Biochemist: The target is a carrier domain-containing protein from the Rhizobium/Agrobacterium group: MQSVNDRVIVVIGDTFGLASDDISLEDTADDIDGWDSLNHVTLMLRLSREFGIHIQPTETEGLANVGALVEFIQSKIA

The starting binder is an antibody Fv: VH: QVQLVQSGAEVKKPGSSVKVSCKASGGSLNNLRTSWVRQAPGQGLEWMGGILLRFDKINYAQKFQGRVTITADESSAYMELSSLRSEDTAVYYCATSEFEIGGGASEYWGQGTLVTVSS VL: DIQMTQSPSTLSASVGDRVTITCRASQNIRKKLAWYQQKPGKAPNLLIYKASNLETGVPSRFSGSGSGTEFTLTISSLQPDDLATYYCQQESGLSTFGQGTKVEVK

A model of the two together, with the target as the first chain:
């Protein structure tokens, strides 16, 4: 029912205490308070659980924004 | 550099619909957010909605929900406004922002399309 | 809906003056704010994005500051070419524009 976009946004919101409406695909890590390296690891663990995949945090540290993360996850579940 | 060229001016009767086109050259709309903004004579800018084509994400301003439809492909974006009234007389702009830069600020704007709604 | 309130609605200033335009958001929008210049009969031009980043090609006399709910556009030394209406736009949630500030050069 929910798109990959929507599911990723919910997990980000749950991790950083933001409502889904406050998160845009254009948002960078700098745009989201609390998205430091420790919480990046936490987010990747939560996304791995949500999608039933394995994400190493180093695979995603260079991604430009939330949208790039969505595409990364789409490529992993394909 | 993306350039946006819009369809020509239109005169419409109340109750009809208008579809304004926005053709991109020098780049693809796939990696852009395309927004539609209107400006009634002597008034300010009013955001109507936008599409982030790469992710099939479409948002509409609440005021226009149910009357506006935004679509796009890699080369063109479209905005259709239905049930026109005289208050819809305005210049309609398409505008794009680079998805990967972040934010929603619109760097490139079309020339505008005047839509006049009169009986 | 996030409401954006600009002040002043109109200002008149002399060449060389420092000009300040304020935009207030009805809720916290972090730094998701852009400033635009619109000259009569033309489409808007982007000046500032993410509250403080100067768009390429925009003169350095323009600057932006602020975060949260209060934002400022500053023109350090007003030029005749700056006759325009200025708009803020927020991109947190559904986008909205301020009502505009018309700048007149004496």
């Amino acid at each position: 029912m929910q798109s990959v976009n929507d599911r990723v946004i919910v997990v980000i919101g749950d991790t950083f205490g933001l409502a889904s409406d406050d998160i845009s695909l254009e948002d960078t890590a700098d745009d989201i308070d609390g998205w430091d390296s420790l919480n990046h690891v936490t987010l990747m663990l939560r996304l791995s659980r949500e999608f039933g995949i394995h994400i190493q945090p180093t695979e995603t540290e260079g991604l430009a924004n939330v949208g790039a993360l969505v595409e990364f996850i789409q490529s992993k579940i394909a | 550099q993306v350039q946006l060229v819009q369809s020509g001016a239109e005169v419409k009767k109340p109750g009809s619909s208008v579809k304004v086109s926005c053709k991109a050259s020098g780049g693809s709309l796939n990696n852009l957010r395309t927004s539609w903004v209107r400006q009634a004579p002597g008034q300010g800018l009013e955001w109507m909605g936008g599409i982030l084509l790469r992710f099939d994400k479409i948002n509409y301003a609440q005021k226009f929900q149910g009357r506006v439809t935004i679509t796009a492909d890699e080369s063109s974006a479209y905005m259709e406004l239905s049930s026109l009234r005289s208050e819809d007389t305005a210049v309609y702009y398409c505008a794009t922002s680079e998805f990967e830069i972040g934010g929603g600020a619109s760097e490139y704007w079309g020339q505008g399309t005047l839509v006049t709604v009169s009986s | 809906d996030i409401q954006m309130t600009q002040s002043p609605s109109t200002l008149s200033a002399s060449v060389g003056d420092r000009v300040t335009i304020t935009c207030r958001a009805s809720q916290n929008i972090r730094k998701k704010l852009a400033w635009y210049q619109q000259k009569p009969g033309k489409a808007p031009n982007l000046l500032i994005y993410k509250a403080s980043n100067l768009e390429t090609g925009v003169p350095s006399r323009f600057s932006g500051s602020g975060s949260g709910t209060e934002f400022t556009l500053t023109i350090s030394s007003l030029q005749p070419d700056d006759l325009a209406t200025y708009y803020c736009q927020q991109e947190s949630g559904l986008s909205t524009f301020g009502q505009g500030t018309k700048v007149e050069v004496k």

How does it sit?

Structural biologist: Structures and binding effects here are all computed, with no measurements behind them. Numbering runs sequentially along each chain; H: and L: mark the heavy and light chains, and target residues have no prefix.

The Fv covers an acidic loop and neighboring helices. H:L52, H:F55, H:K57 and H:F99 gather around L25. Salt bridges join H:R33 to E26, H:R54 to E71, L:R30 and L:K32 to D27, and L:K50 to D31.

Biochemist: H:G102, in CDR-H3, grazes E26. Does H:G102Q improve recognition?

Structural biologist: No, predicted recognition worsens. No reliable pose emerges; the loop may need glycine's small size or flexibility.

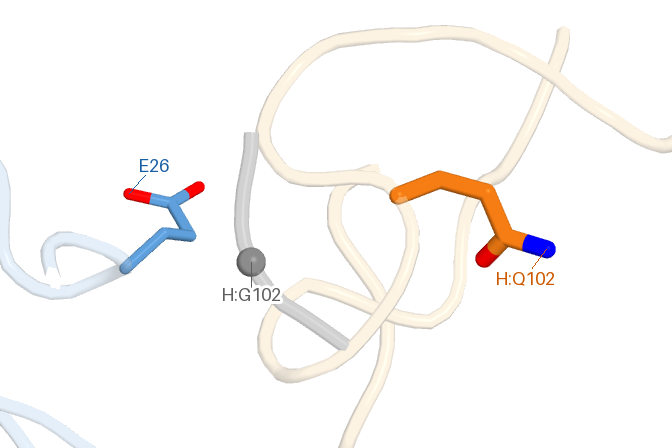
H:G102Q overlaid on the earlier pose near E26, with the old side chain gray, the new orange and target residues blue. Here and below, any dashes link polar atoms that lie close in one sampled model; a bond that most other predictions lack is treated as absent in the text.

Biochemist: H:F55, in CDR-H2, rests on L25, G67, V70 and E71 and hydrogen-bonds to N5's backbone. Would you expect H:F55N to loosen the hold?

Structural biologist: Yes, the modelled hold loosens, and placement becomes uncertain. A small amide probably cannot cover that largely nonpolar patch.

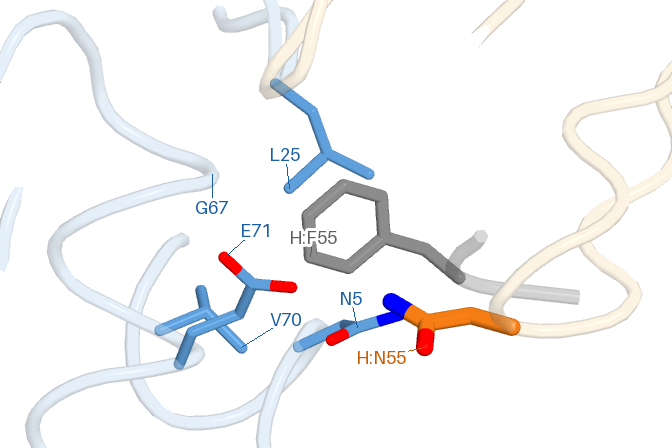
H:F55N overlaid on the earlier pose, with N5, L25, G67, V70 and E71.

Biochemist: I need something at least as good as the baseline, our best design so far. Does H:G102D, at the glycine beside E26, clear that bar?

Structural biologist: No, it is predicted to fall short, with no dependable pose. Charge repulsion may contribute, but neutral glutamine also suffers, suggesting that losing glycine is the shared problem.

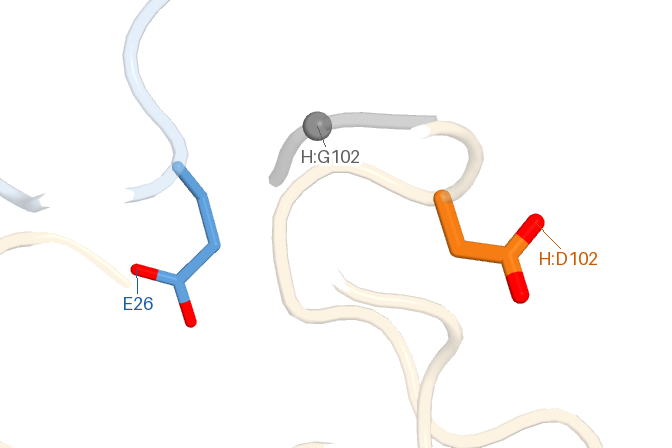
H:G102D overlaid on the earlier pose near E26.

Biochemist: H:F55H/H:G102H changes both the ring on L25 and the glycine by E26. Is it deleterious?

Structural biologist: Yes, deleterious in the predictions, and the pose is unresolved. Histidine is more polar than phenylalanine and bulkier than glycine; either swap could be responsible.

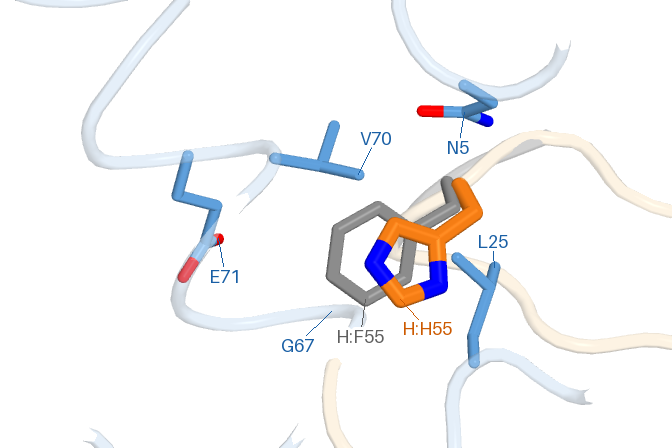
H:F55H overlaid on the earlier pose, with N5, L25, G67, V70 and E71.

Biochemist: H:G104 in CDR-H3 and L:E91 in CDR-L3 make no lasting contact. Does H:G104L/L:E91L improve recognition?

Structural biologist: Yes, computed recognition improves, and this becomes the baseline. H:L104 lies against S24 and E26, while L:L91 brushes S24. Added packing and less negative charge near an acidic surface could both help.

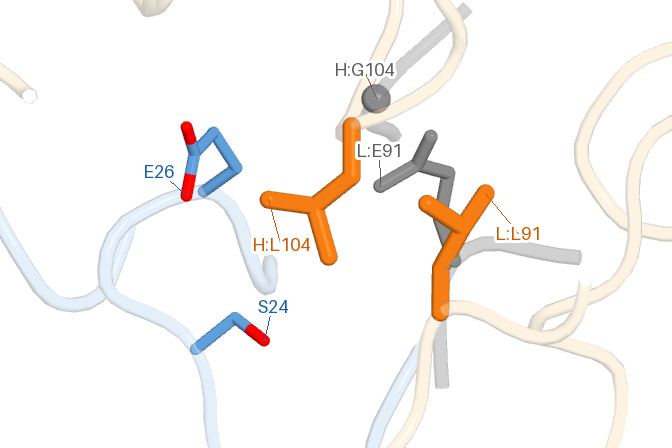
H:G104L/L:E91L with S24 and E26.

Biochemist: L:K32, in CDR-L1, pairs with D27 and hydrogen-bonds to S24 and D22's backbone. Would L:K32G loosen the hold?

Structural biologist: Yes, the predicted hold loosens greatly, leaving no credible pose. Glycine supplies neither the charge nor the donor group that apparently anchors this loop.

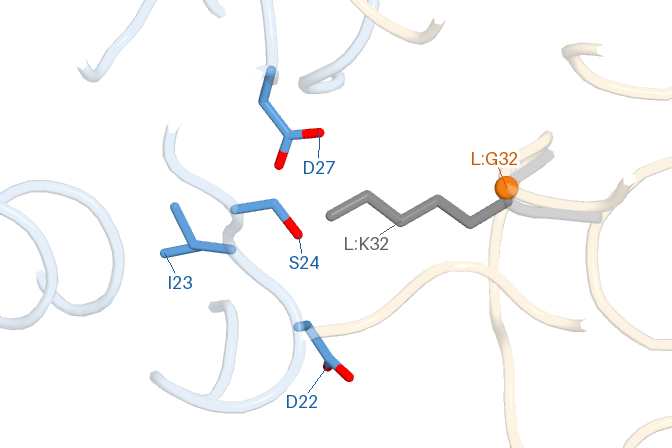
L:K32G overlaid on the earlier pose, with D22, I23, S24 and D27.

Biochemist: H:F99, in CDR-H3, covers L25, E26, N65 and G67. L:R30 touches L18, pairs with D27 and hydrogen-bonds to the backbones of D22 and D31. Does H:F99N/L:R30N at least match the baseline?

Structural biologist: No, the predictions put it far short and cannot place it reliably. Ring packing and positive charge vanish together, so their costs cannot be separated.

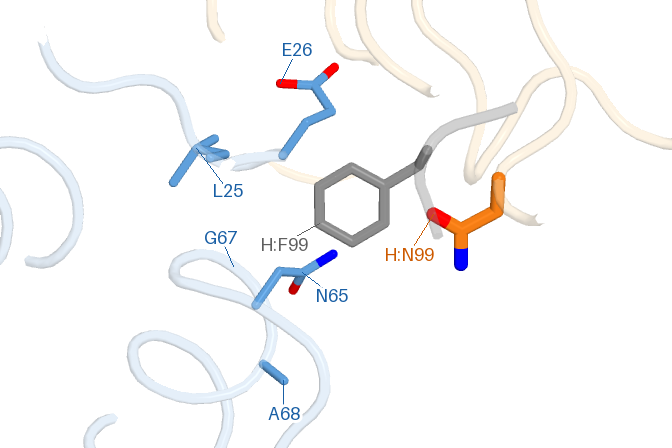
H:F99N overlaid on the earlier pose, with L25, E26, N65, G67 and A68.

Biochemist: H:F55 sits on the L25 patch, and L:K50, in CDR-L2, pairs with D31. Is H:F55Y/L:K50N deleterious?

Structural biologist: Yes, severely so by prediction, with no settled pose. The added hydroxyl might fit poorly, the lost salt bridge might matter, or both.

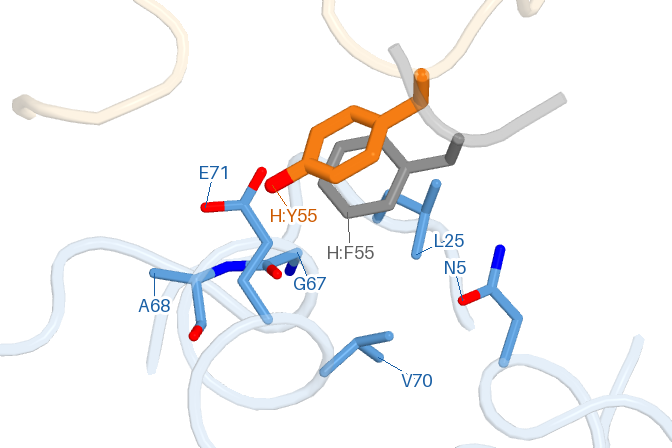
H:F55Y with N5, L25, G67, A68, V70 and E71.

Biochemist: H:L32, in CDR-H1, has no regular target contact. Does H:L32Y improve recognition?

Structural biologist: Yes, predicted recognition improves, and the swap joins the baseline. Tyrosine makes no steady contact either, so the contacts do not explain the gain.

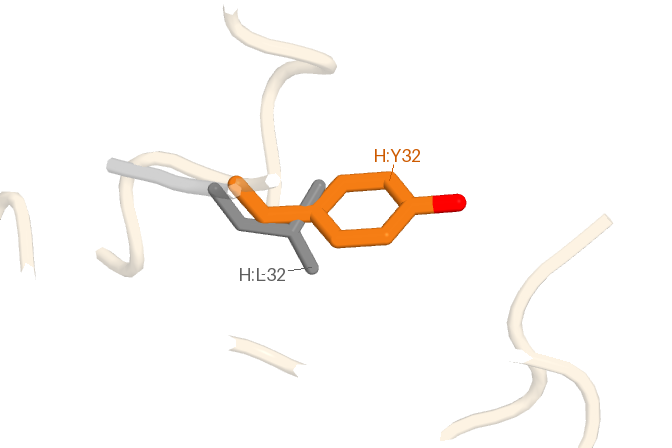
H:L32Y, with no target residue close enough to draw.

Biochemist: H:I101 stays clear of the target, while H:L104 rests on S24 and E26. Would H:I101G/H:L104P loosen the hold?

Structural biologist: Yes, it is expected to loosen. H:G101 remains out of contact, and proline keeps only E26. H:F99 gains a hydrogen bond to N65's backbone and H:E100 meets A64, but L:K32 loses its bond to S24. Either swap may reshape CDR-H3.

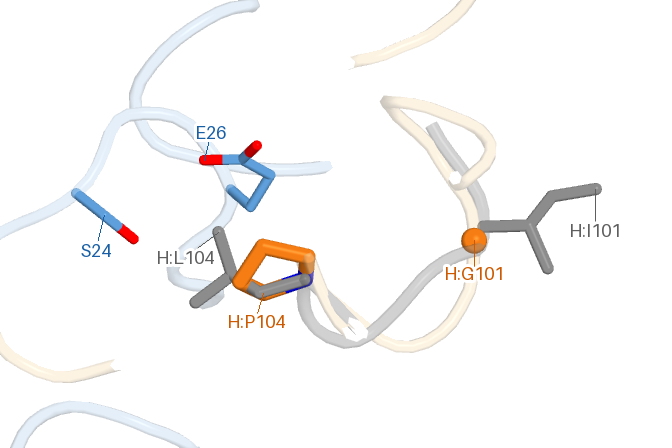
H:I101G/H:L104P with S24 and E26.

Biochemist: L:G93, in CDR-L3, skims D21. Is L:G93N at least as good as the baseline?

Structural biologist: Yes, it roughly matches it in the predictions, and the baseline stays. Asparagine likewise only skims D21, apparently finding no hydrogen-bond partner.

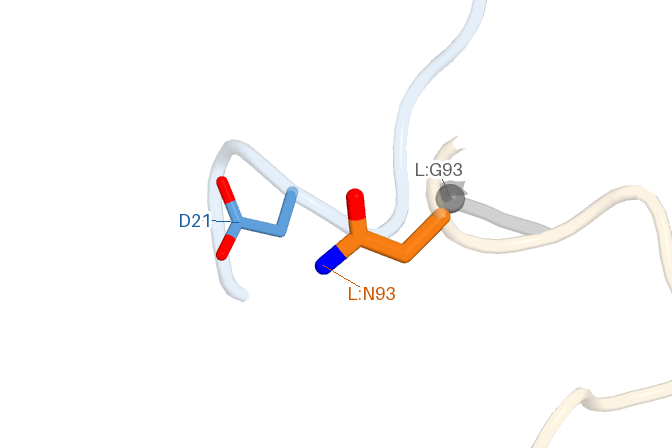
L:G93N near D21.

Biochemist: L:R30, in CDR-L1, engages D27 and the backbones of D22 and D31. Is L:R30G deleterious?

Structural biologist: Yes, it is predicted to be. Glycine loses those contacts and L:K32 releases S24, although H:F55 picks up a bond to N5's backbone. Arginine's long, charged side chain seems to steady the acidic loop.

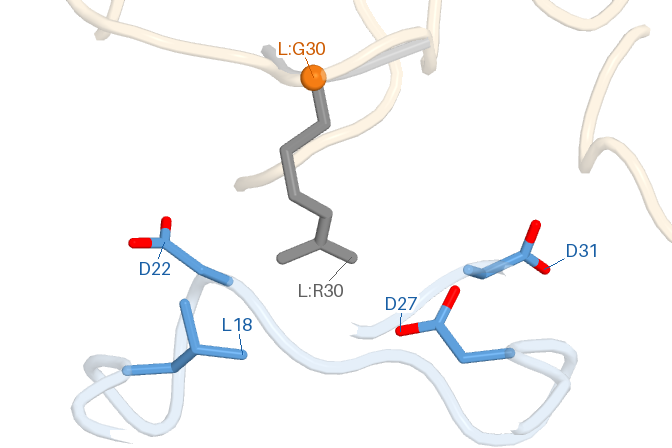
L:R30G with L18, D22, D27 and D31.

Biochemist: H:L104 lies on S24 and E26. Does reverting it, H:L104G, improve recognition?

Structural biologist: No, modelled recognition worsens. Glycine only grazes E26. Since L:L91 remains, this isolates a benefit from the heavy-chain leucine, probably through packing.

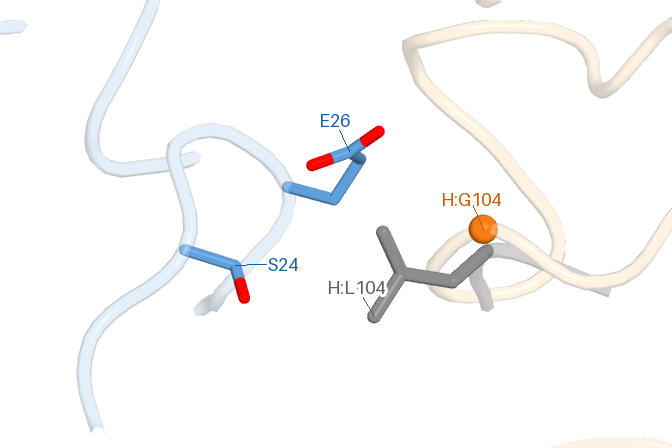
H:L104G with S24 and E26.

Biochemist: L:S92, in CDR-L3, brushes D22. Would L:S92G loosen the hold?

Structural biologist: No, the computed hold is about unchanged, so the baseline stands. Glycine brushes D21 instead, and H:R54 adds packing against E71. The serine seems to contribute little.

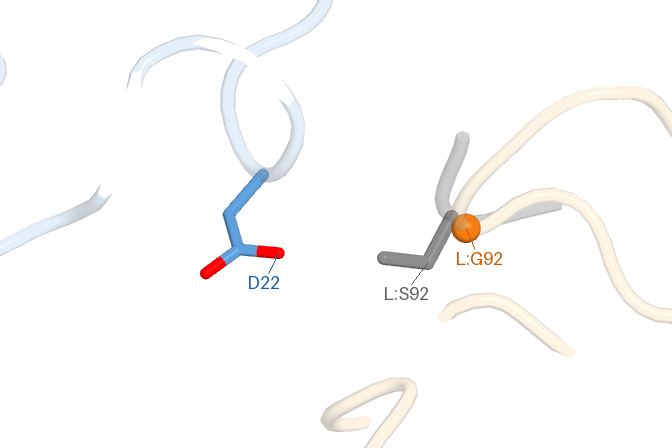
L:S92G near D22.

Biochemist: Take those two positions, H:L104 on S24 and E26, and L:S92 beside D22. Does H:L104K/L:S92T measure up to the baseline?

Structural biologist: No, it is predicted to fall far short, without a trustworthy pose. Lysine may fit poorly despite the nearby acid, or branched threonine may constrain CDR-L3.

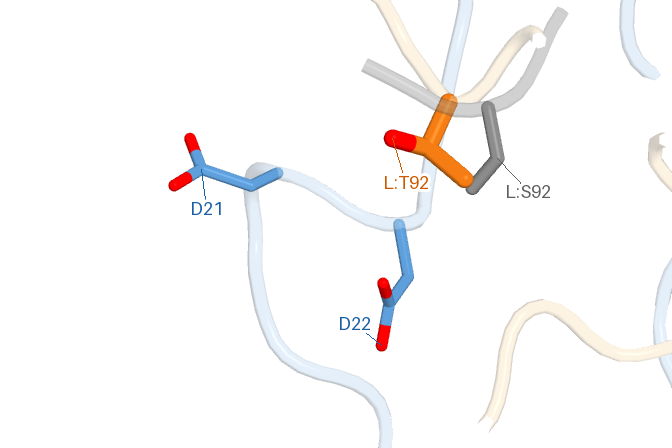
L:S92T with D21 and D22.

Biochemist: L:S92 and L:G93 lightly touch D22 and D21, respectively. Is L:S92G/L:G93N deleterious?

Structural biologist: No, it is predicted to be strongly advantageous, and becomes the baseline. L:G92 grazes S24, while L:N93 packs against S24 and hydrogen-bonds to it and to I23's backbone. H:F99 gains a bond to N65's backbone, and L:K32 loses its bond to D22's. Each swap alone is about neutral, so glycine plausibly lets the loop bring asparagine to its partners.

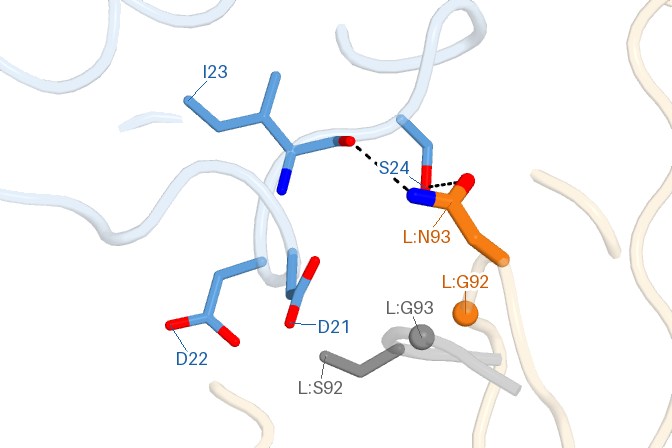
L:S92G/L:G93N with D21, D22, I23 and S24.

Biochemist: H:F99 covers L25, E26, N65 and G67, with that backbone bond, and H:L104 now rests on E26. Does H:F99L/H:L104I improve recognition?

Structural biologist: No, predicted recognition worsens sharply. H:L99 only grazes E26 and N65, H:I104 loses steady contact, and H:F55 leaves V70, though H:K57 gains packing on L25. Both replacements are hydrophobic, so shape probably matters, but neither can be singled out.

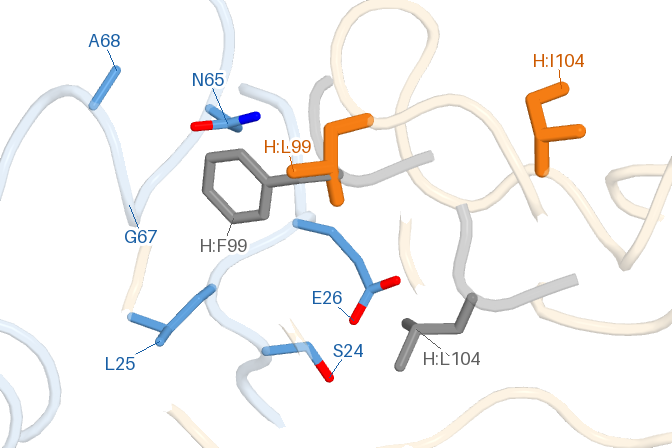
H:F99L/H:L104I with S24, L25, E26, N65, G67 and A68.

Biochemist: Which design comes out best?

Structural biologist: The mutant carrying H:L32Y/H:G104L/L:E91L/L:S92G/L:G93N, predicted to be far better than the start, with a confidently modelled interface: VH: QVQLVQSGAEVKKPGSSVKVSCKASGGSLNNYRTSWVRQAPGQGLEWMGGILLRFDKINYAQKFQGRVTITADESSAYMELSSLRSEDTAVYYCATSEFEIGGLASEYWGQGTLVTVSS VL: DIQMTQSPSTLSASVGDRVTITCRASQNIRKKLAWYQQKPGKAPNLLIYKASNLETGVPSRFSGSGSGTEFTLTISSLQPDDLATYYCQQLGNLSTFGQGTKVEVK

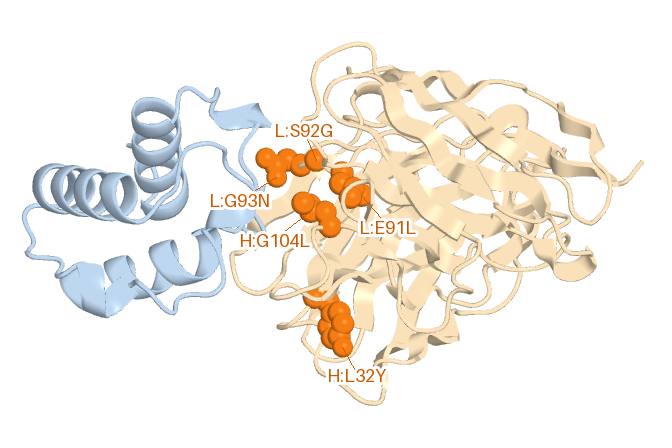
The final complex, target pale blue and binder pale orange, with side chains that differ from the start as orange spheres.

Biochemist: So what does this target want?

Structural biologist: The predictions favor nonpolar cover around L25 and positive charge against the surrounding acids. H:F55 and H:F99 supply rings beside H:L52, and H:L104 packs on E26. L:R30 and L:K32 reach D27 and hydrogen-bond to the loop. H:R33, H:R54 and L:K50 also form salt bridges, though none is tested alone. Glycine at L:92 together with asparagine at L:93 suits I23 and S24. H:Y32 helps for unclear reasons, and L:L91's own share is unknown.

The predictions argue against polar replacements for H:F55, side chains at H:102, and stripping L:R30, L:K32 or H:L104 down to glycine. Changing H:F99 also looks risky, although that evidence comes only from double mutants.